# Mutations in a minibinder against UPF0102 protein DXC23_02185

The target was UPF0102 protein DXC23_02185, from Eubacteriales.

Target sequence: MKLFTTKQTGDIGEKYTERYLRKNGYKILERNYRRKCGEIDIIAQKGEYIIFTEVKTRAENFWARPYEAVDRRKIARIMKTAAMYIAEKHLDAYFRFDVSEVFTDTQSGKVVDINYIENAFEGDSYESI

Starting binder sequence: SYNRSIVTVLRRLRAADPEELARLETREDVYEWIIRETDKGDEDLVEAAREFLAIFRDEGDFREVLAALKRR

Here is the predicted structure of the unmutated complex.
């Protein structure tokens, strides 16, 4: 029986999210974009939008439904890192922040479902922490 | 929304006179510059500036973004 590390599980989630995005007409621009202020798992493009996607990989559990909001400190880091990318690339586009929830079977480590949430941060108040 | 505020402010900063942009160093410098550029009547831009700068409570992180924007 193989044990999957947190890194291997996270890598699988990102791989399947990239596959999902490509199947749905997105072009992958960056993977694991990192700066001092934070990191963004996937940066993609569709039409006039640049999309910043956070990948959350979770083991599927019957009694623990998987929807959990991204915590406010993580949102702040994602926002800062996105601003850095926009500045570095001199982008003039529309931007969107998405979440990909990836569910894996605890024994096999295989992806059993993806719940992709567009505009996960749209409409949030300006609560910065 | 934050995504709209980021776009709005960065677009304005990118369009600034390069010499004027080079003189902006702090969050307060950028806020005051935006107030001057808006002719004081563009409340939407002022609110976008507040939302954008609220992302950056750490001046170090803000200075990094500004430096990246100043590079061509």
């Amino acid at each position: 029986m193989k044990l999957f590390t947190t890194k291997q599980t996270g890598d699988i989630g990102e791989k399947y999210t990239e596959r999902y995005l490509r199947k749905n007409g997105y072009k992958i621009l960056e993977r694991n974009y990192r700066r001092k202020c934070g990191e963004i798992d996937i940066i993609a493009q569709k039409g006039e939008y640049i999309i910043f996607t956070e990948v959350k990989t979770r083991a599927e559990n019957f009694w623990a439904r998987p929807y959990e909001a991204v915590d406010r400190r993580k949102i702040a880091r994602i926002m800062k890192t996105a601003a850095m990318y926009i500045a570095e690339k001199h982008l003039d586009a529309y931007f969107r922040f998405d979440v990909s929830e990836v569910f894996t079977d605890t024994q096999s480590g295989k992806v059993v479902d993806i719940n992709y949430i567009e505009n996960a941060f749209e409409g949030d108040s300006y609560e910065s922490i | 929304s934050y995504n709209r505020s980021i776009v709005t402010v960065l677009r304005r900063l990118r369009a600034a006179d390069p010499e004027e942009l080079a003189r902006l160093e702090t969050r307060e410098d950028v806020y005051e510059w935006i107030i001057r550029e808006t002719d004081k009547g563009d409340e939407d831009l002022v609110e976008a500036a507040r939302e954008f700068l609220a992302i950056f409570r750490d001046e170090g992180d803000f200075r990094e973004v500004l430096a990246a924007l100043k590079r061509r």

All structures and binding outcomes here were predicted computationally, and none was measured.

## Alanine in place of Ser5, leucine in place of Ile55

In the starting binder, Ser5 made no steady contact, while Ile55, on helix 4, rested against target Met79 and Lys80. With both mutations, predicted affinity was much higher, and this variant became the baseline.

Leu55 kept those contacts and reached target Ala76, while binder Ile6 gained target Met79 and binder Arg14 formed a salt bridge with target Asp92. Leucine branches farther from the backbone than isoleucine, which may suit this helical surface. Ala5 made no steady contact but could have stabilized helix 1.

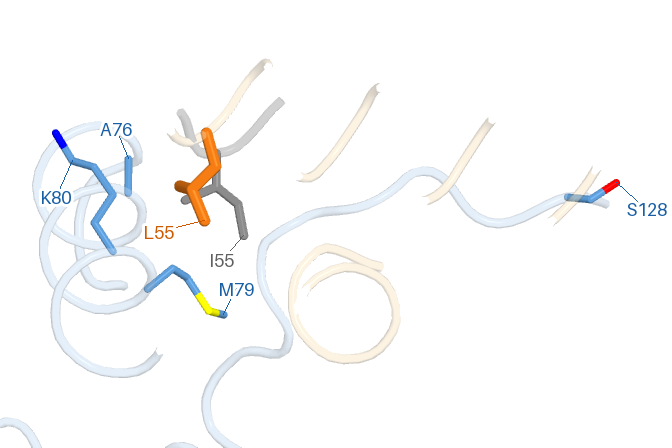
Leucine in place of Ile55 near target Ala76, Met79 and Lys80, with the old side chain gray, the new one orange and target residues blue. These views use one predicted model apiece and draw its polar contacts as dashes; a bond that most other predictions lack is treated as absent in the text.

## Tyrosine in place of Leu55, phenylalanine in place of Leu69

Binder Leu55 spanned target Ala76, Met79 and Lys80, and Leu69, on binder helix 5, touched target Ala87. Predicted binding was weaker than the baseline's. Phe69 kept its partner, but Tyr55 traded target Lys80 for Ile75, suggesting that the ring could not settle where leucine had.

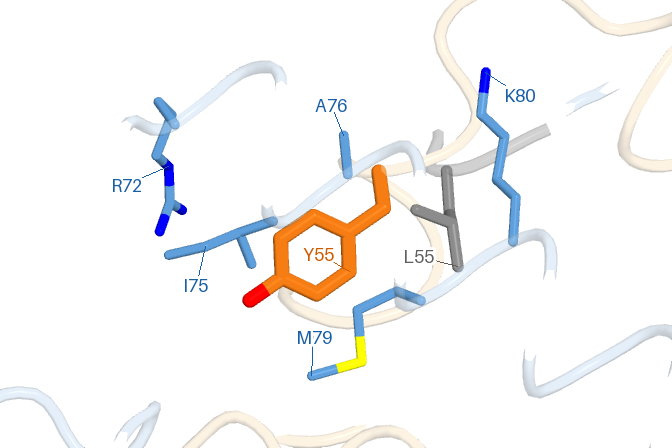
Tyrosine in place of Leu55 near target Ile75, Ala76, Met79 and Lys80.

## Methionine in place of Leu55, isoleucine in place of Leu69

The same leucines, lying against target Ala76, Met79, Lys80 and Ala87, received nonaromatic replacements. The pair was expected to reduce affinity. Met55 lost target Ala76, and Ile69 only grazed target Ala87 and His90. Both remained hydrophobic, so shape probably mattered.

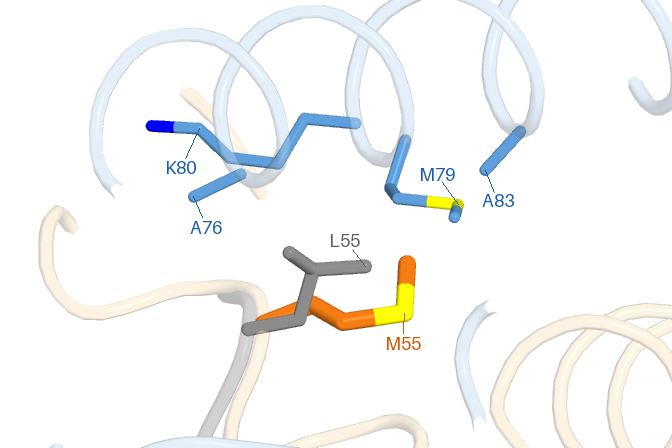
Methionine in place of Leu55 near target Ala76, Met79, Lys80 and Ala83.

## Phenylalanine in place of Tyr2, tryptophan in place of Leu55

Tyr2, on binder helix 1, touched target Met79 and Gly123, sharing Met79 with binder Leu55. Predicted affinity was much lower. The binder shifted, with Phe2 against target Met79, Ile86, Phe95 and Phe97, and Trp55 off the target helix at Gly123. The indole may have been too bulky for leucine's site, though either mutation could have driven the move.

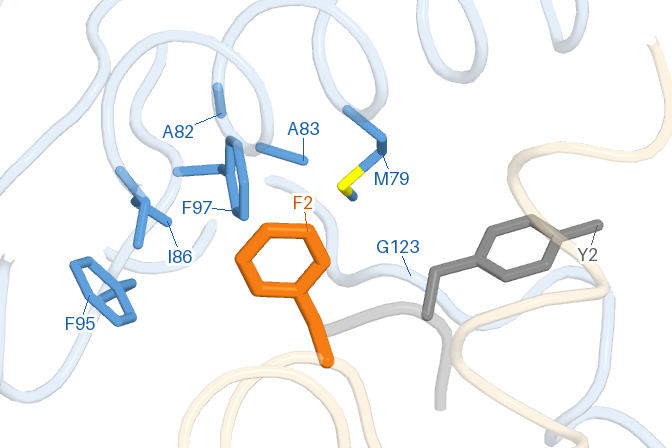
Phenylalanine in place of Tyr2 near target Met79, Ile86, Phe95 and Phe97.

## Isoleucine in place of Leu55, alanine in place of Val65

Val65, on binder helix 5, met target Met84, while binder Leu55 covered target Ala76, Met79 and Lys80. This variant had much weaker predicted binding. Ile55 retained only Lys80, and Ala65 still touched Met84. Thinner hydrophobic packing at both positions was a plausible cause.

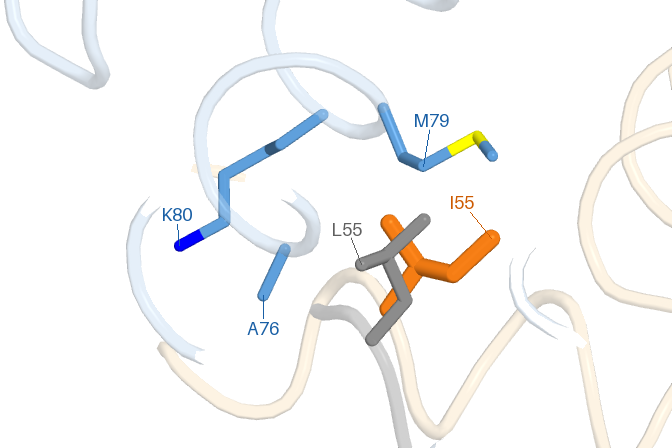
Isoleucine in place of Leu55 near target Ala76, Met79 and Lys80.

## Isoleucine in place of Glu47, methionine in place of Leu55

On binder helix 4, Glu47 had no steady partner, whereas Leu55 lay against the target helix. Predicted affinity came out lower. Ile47 stayed out of contact, and Met55 again held target Met79 and Lys80 but missed Ala76, hinting that flexible methionine filled this site less well.

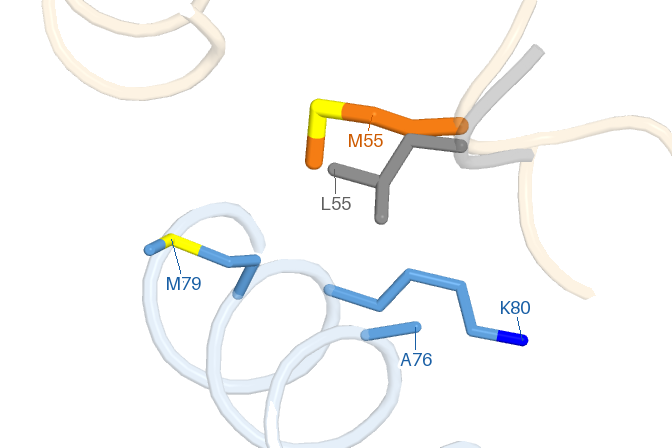
Methionine in place of Leu55 near target Ala76, Met79 and Lys80.

## Alanine in place of Leu55, phenylalanine in place of Leu69

These binder leucines held separate stretches of one target helix, around Met79 and at Ala87. The mutations were expected to reduce affinity greatly. The complex could not be modelled reliably, leaving no new contacts to read. Phe69 had earlier kept its contact, so shrinking position 55 to a methyl group seemed the likelier cause.

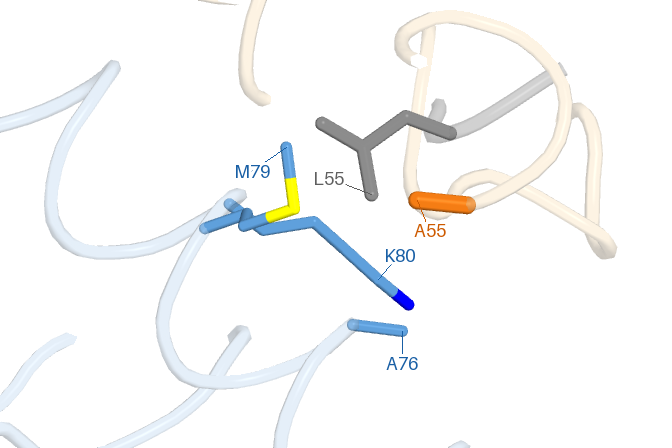
Alanine in place of Leu55 near target Ala76, Met79 and Lys80.

## Aspartate in place of Leu55, phenylalanine in place of Val65

Binder Leu55 touched target Ala76, Met79 and Lys80, and binder Val65 touched target Met84. Predicted binding was far weaker, and the binder's placement was uncertain. A carboxylate may be costly against this largely nonpolar patch despite the nearby lysine, and the ring may have crowded Met84.

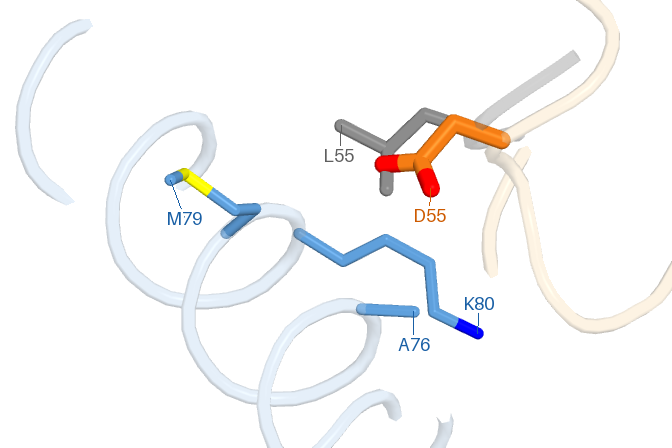
Aspartate in place of Leu55, laid onto the baseline's pose, near target Ala76, Met79 and Lys80.

## Asparagine in place of Leu69, lysine in place of Arg72

Binder Leu69 contacted target Ala87, and the binder's terminal Arg72 brushed target His90. Predicted affinity was about the same, so the baseline was kept. In a shifted pose, Asn69 still met Ala87 and made a backbone hydrogen bond to His90, while Lys72 had no steady contact. Helix 1 both gained and lost contacts, which may have balanced out.

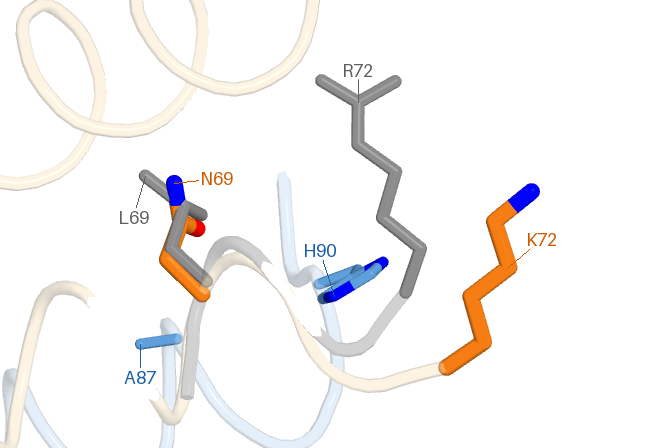
Asparagine in place of Leu69 and lysine in place of Arg72 near target Ala87 and His90.

## Tyrosine in place of Leu55, tryptophan in place of Ala68

Ala68, on binder helix 5, sat against target Ala87 and Glu88, and binder Leu55 occupied the patch around target Met79. The result was much lower predicted affinity, with no dependable arrangement of the complex. Large rings at both sites may have held the helices apart.

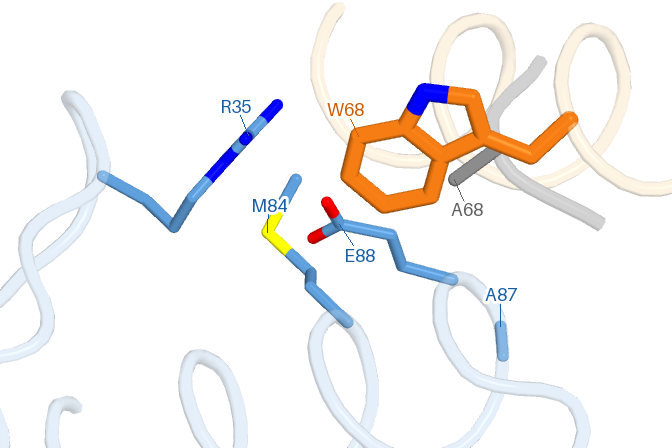
Tryptophan in place of Ala68 near target Arg35, Met84, Ala87 and Glu88.

## Leucine in place of Ile6, leucine in place of Asp61

Binder Ile6 contacted target Met79 and Ala83. Asp61, on binder helix 5, touched target Cys37 and formed a salt bridge with target Lys80. Predicted binding became much weaker, and no trustworthy complex emerged. Leucine cannot form that salt bridge, a likely cost, although altered branching at position 6 may also have hurt.

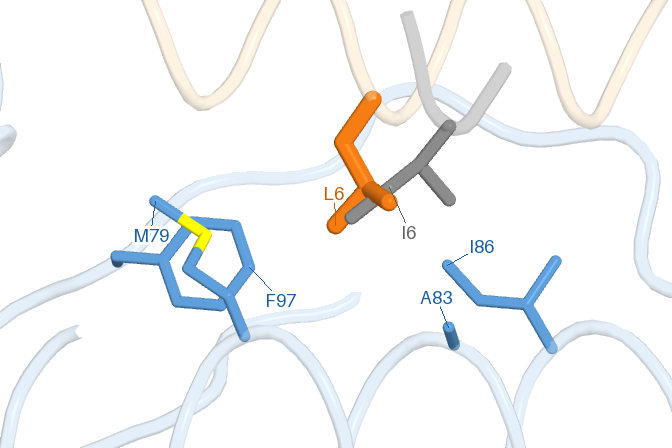
Leucine in place of Ile6 near target Met79, Ala83, Ile86 and Phe97.

## Methionine in place of Arg14, aspartate in place of Glu64

Arg14, on binder helix 1, hydrogen-bonded to the backbone of target Leu91 and paired with target Asp92. Glu64, on binder helix 5, touched target Lys36 and Met84. Together the mutations were expected to enhance affinity, and both entered the baseline.

Met14 lay against target His90, and Asp64 kept Met84 while forming a salt bridge with Lys36. Hydrogen bonds involving backbone also appeared from binder Arg11 to target Ala93 and from binder Leu69 to target His90. The shorter acid may have aligned better with the lysine, but neither mutation was tested alone.

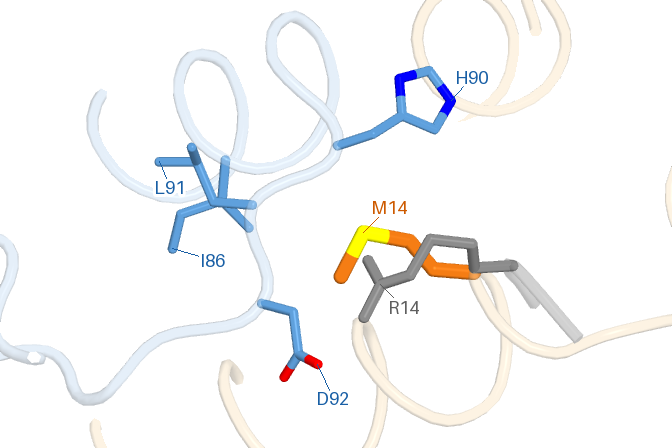
Methionine in place of Arg14 near target Ile86, His90, Leu91 and Asp92.

## Tyrosine in place of Val65, glutamine in place of Arg72

Binder Val65 leaned on target Met84, and binder Arg72 skimmed target His90. Predicted affinity was far lower than the new baseline's, and the binder could not be placed with confidence. Position 72 had tolerated an earlier change, so crowding by the ring at 65 seemed more likely responsible.

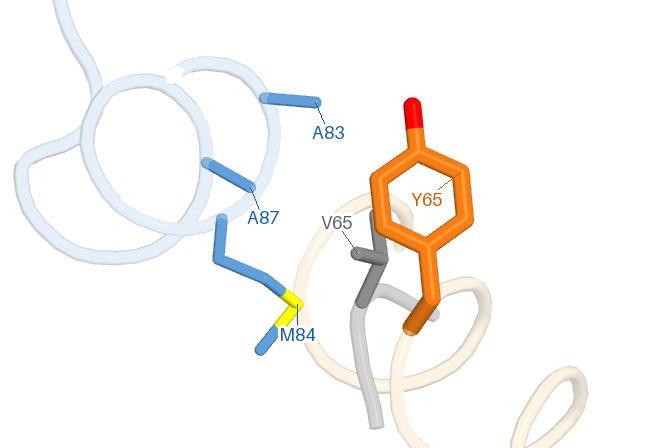
Tyrosine in place of Val65 near target Ala83, Met84 and Ala87.

## Leucine in place of Tyr2, methionine in place of Phe56

In this baseline, binder Tyr2 touched target Met79, and Phe56, on binder helix 4, touched target Lys80 and Ala83. Predicted binding was stronger, and the variant became the baseline.

Leu2 kept Met79, added target Gly123, Asp124 and Tyr126, and made backbone-to-backbone hydrogen bonds with target Glu122 and Gly123. Binder Ser1 and Asn3 also engaged Glu122, while Met56 retained only Lys80. A smaller residue at position 2 may have let the target's C-terminal loop approach, though Met56 could have contributed.

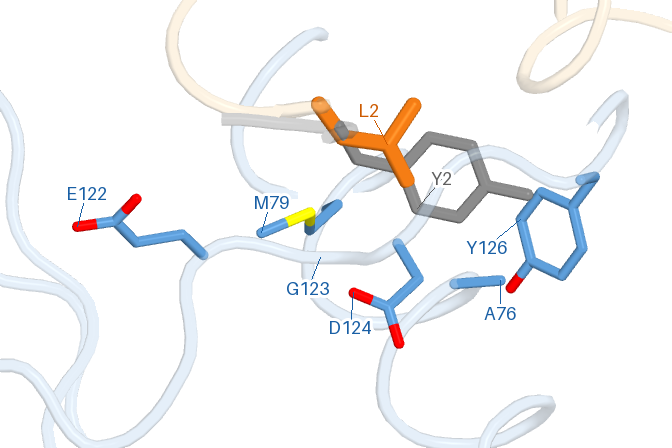
Leucine in place of Tyr2 near target Met79, Glu122, Gly123, Asp124 and Tyr126.

## Leucine in place of Asn3, isoleucine in place of Glu51

Binder Asn3 hydrogen-bonded to the backbones of target Phe95 and Glu122 and touched target Phe97. Binder Glu51 only grazed target Ser125. Predicted affinity was essentially unchanged, and the baseline stood.

Leu3 contacted target Met79, Phe95, Arg96 and Phe97, while Ile51 had no steady partner. New nonpolar contact may have offset the hydrogen bonds lost at binder positions 2 and 3.

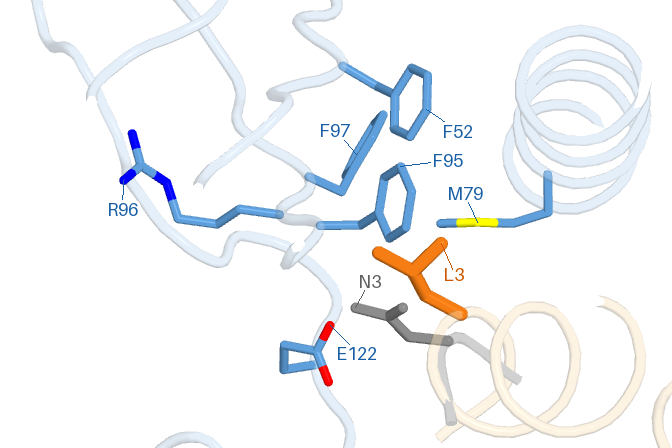
Leucine in place of Asn3 near target Met79, Phe95, Arg96 and Phe97.

## Tyrosine in place of Leu55, lysine in place of Arg71

Binder Leu55 still covered target Ala76, Met79 and Lys80, and Arg71, in the binder's tail, brushed target His90. These mutations were expected to reduce affinity sharply. Lys71 kept that light contact, but Tyr55 merely skimmed Lys80, and binder Leu2 lost its backbone hydrogen bonds. A poorly fitting ring probably disturbed the neighboring contacts too.

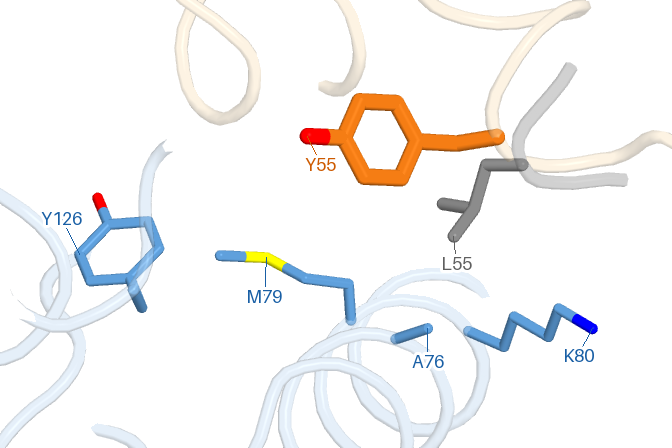
Tyrosine in place of Leu55 near target Ala76, Met79, Lys80 and Tyr126.

## The final design and what the predictions favored

The best design carried leucine in place of Tyr2 and Ile55, alanine in place of Ser5, methionine in place of Arg14 and Phe56, and aspartate in place of Glu64. Its interface was modelled confidently, and its predicted affinity was much higher than the starting binder's.

Final binder sequence: SLNRAIVTVLRRLMAADPEELARLETREDVYEWIIRETDKGDEDLVEAAREFLALMRDEGDFRDVLAALKRR

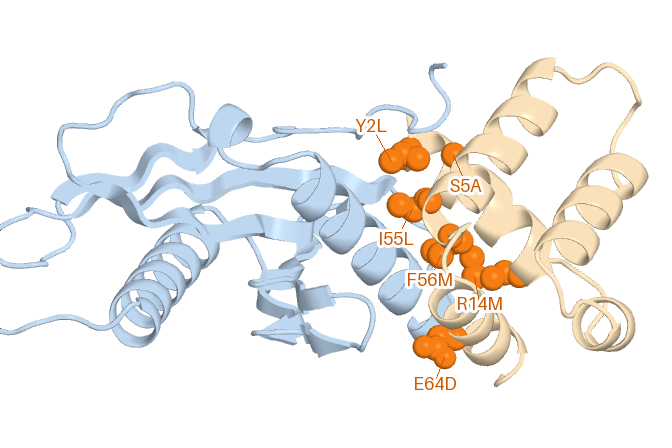
The whole final complex, with the target pale blue, the binder pale orange and side chains that differ from the start as orange spheres.

The predictions favored compact nonpolar side chains along the target helix from Ala76 to Glu88. Leucine at binder position 55 was the clearest preference: every variant replacing it had weaker predicted binding, although each carried a second mutation. Binder Ile6, Leu10, Met56, Val65 and Ala68 also lined that helix. Binder Leu2 linked it to the target's C-terminal loop, and binder Val7 and Met14 met target Phe95 and His90, respectively.

Around this core, the favored design paired charges: binder Asp61 with target Lys80, binder Asp64 with target Lys36, and binder Arg11 with target Asp92. Binder positions 3 and 69 appeared to accept either asparagine or leucine. The predictions argued against aromatic rings at binder positions 55, 65 and 68, a tiny or acidic residue at 55, and probably the loss of the acid at 61.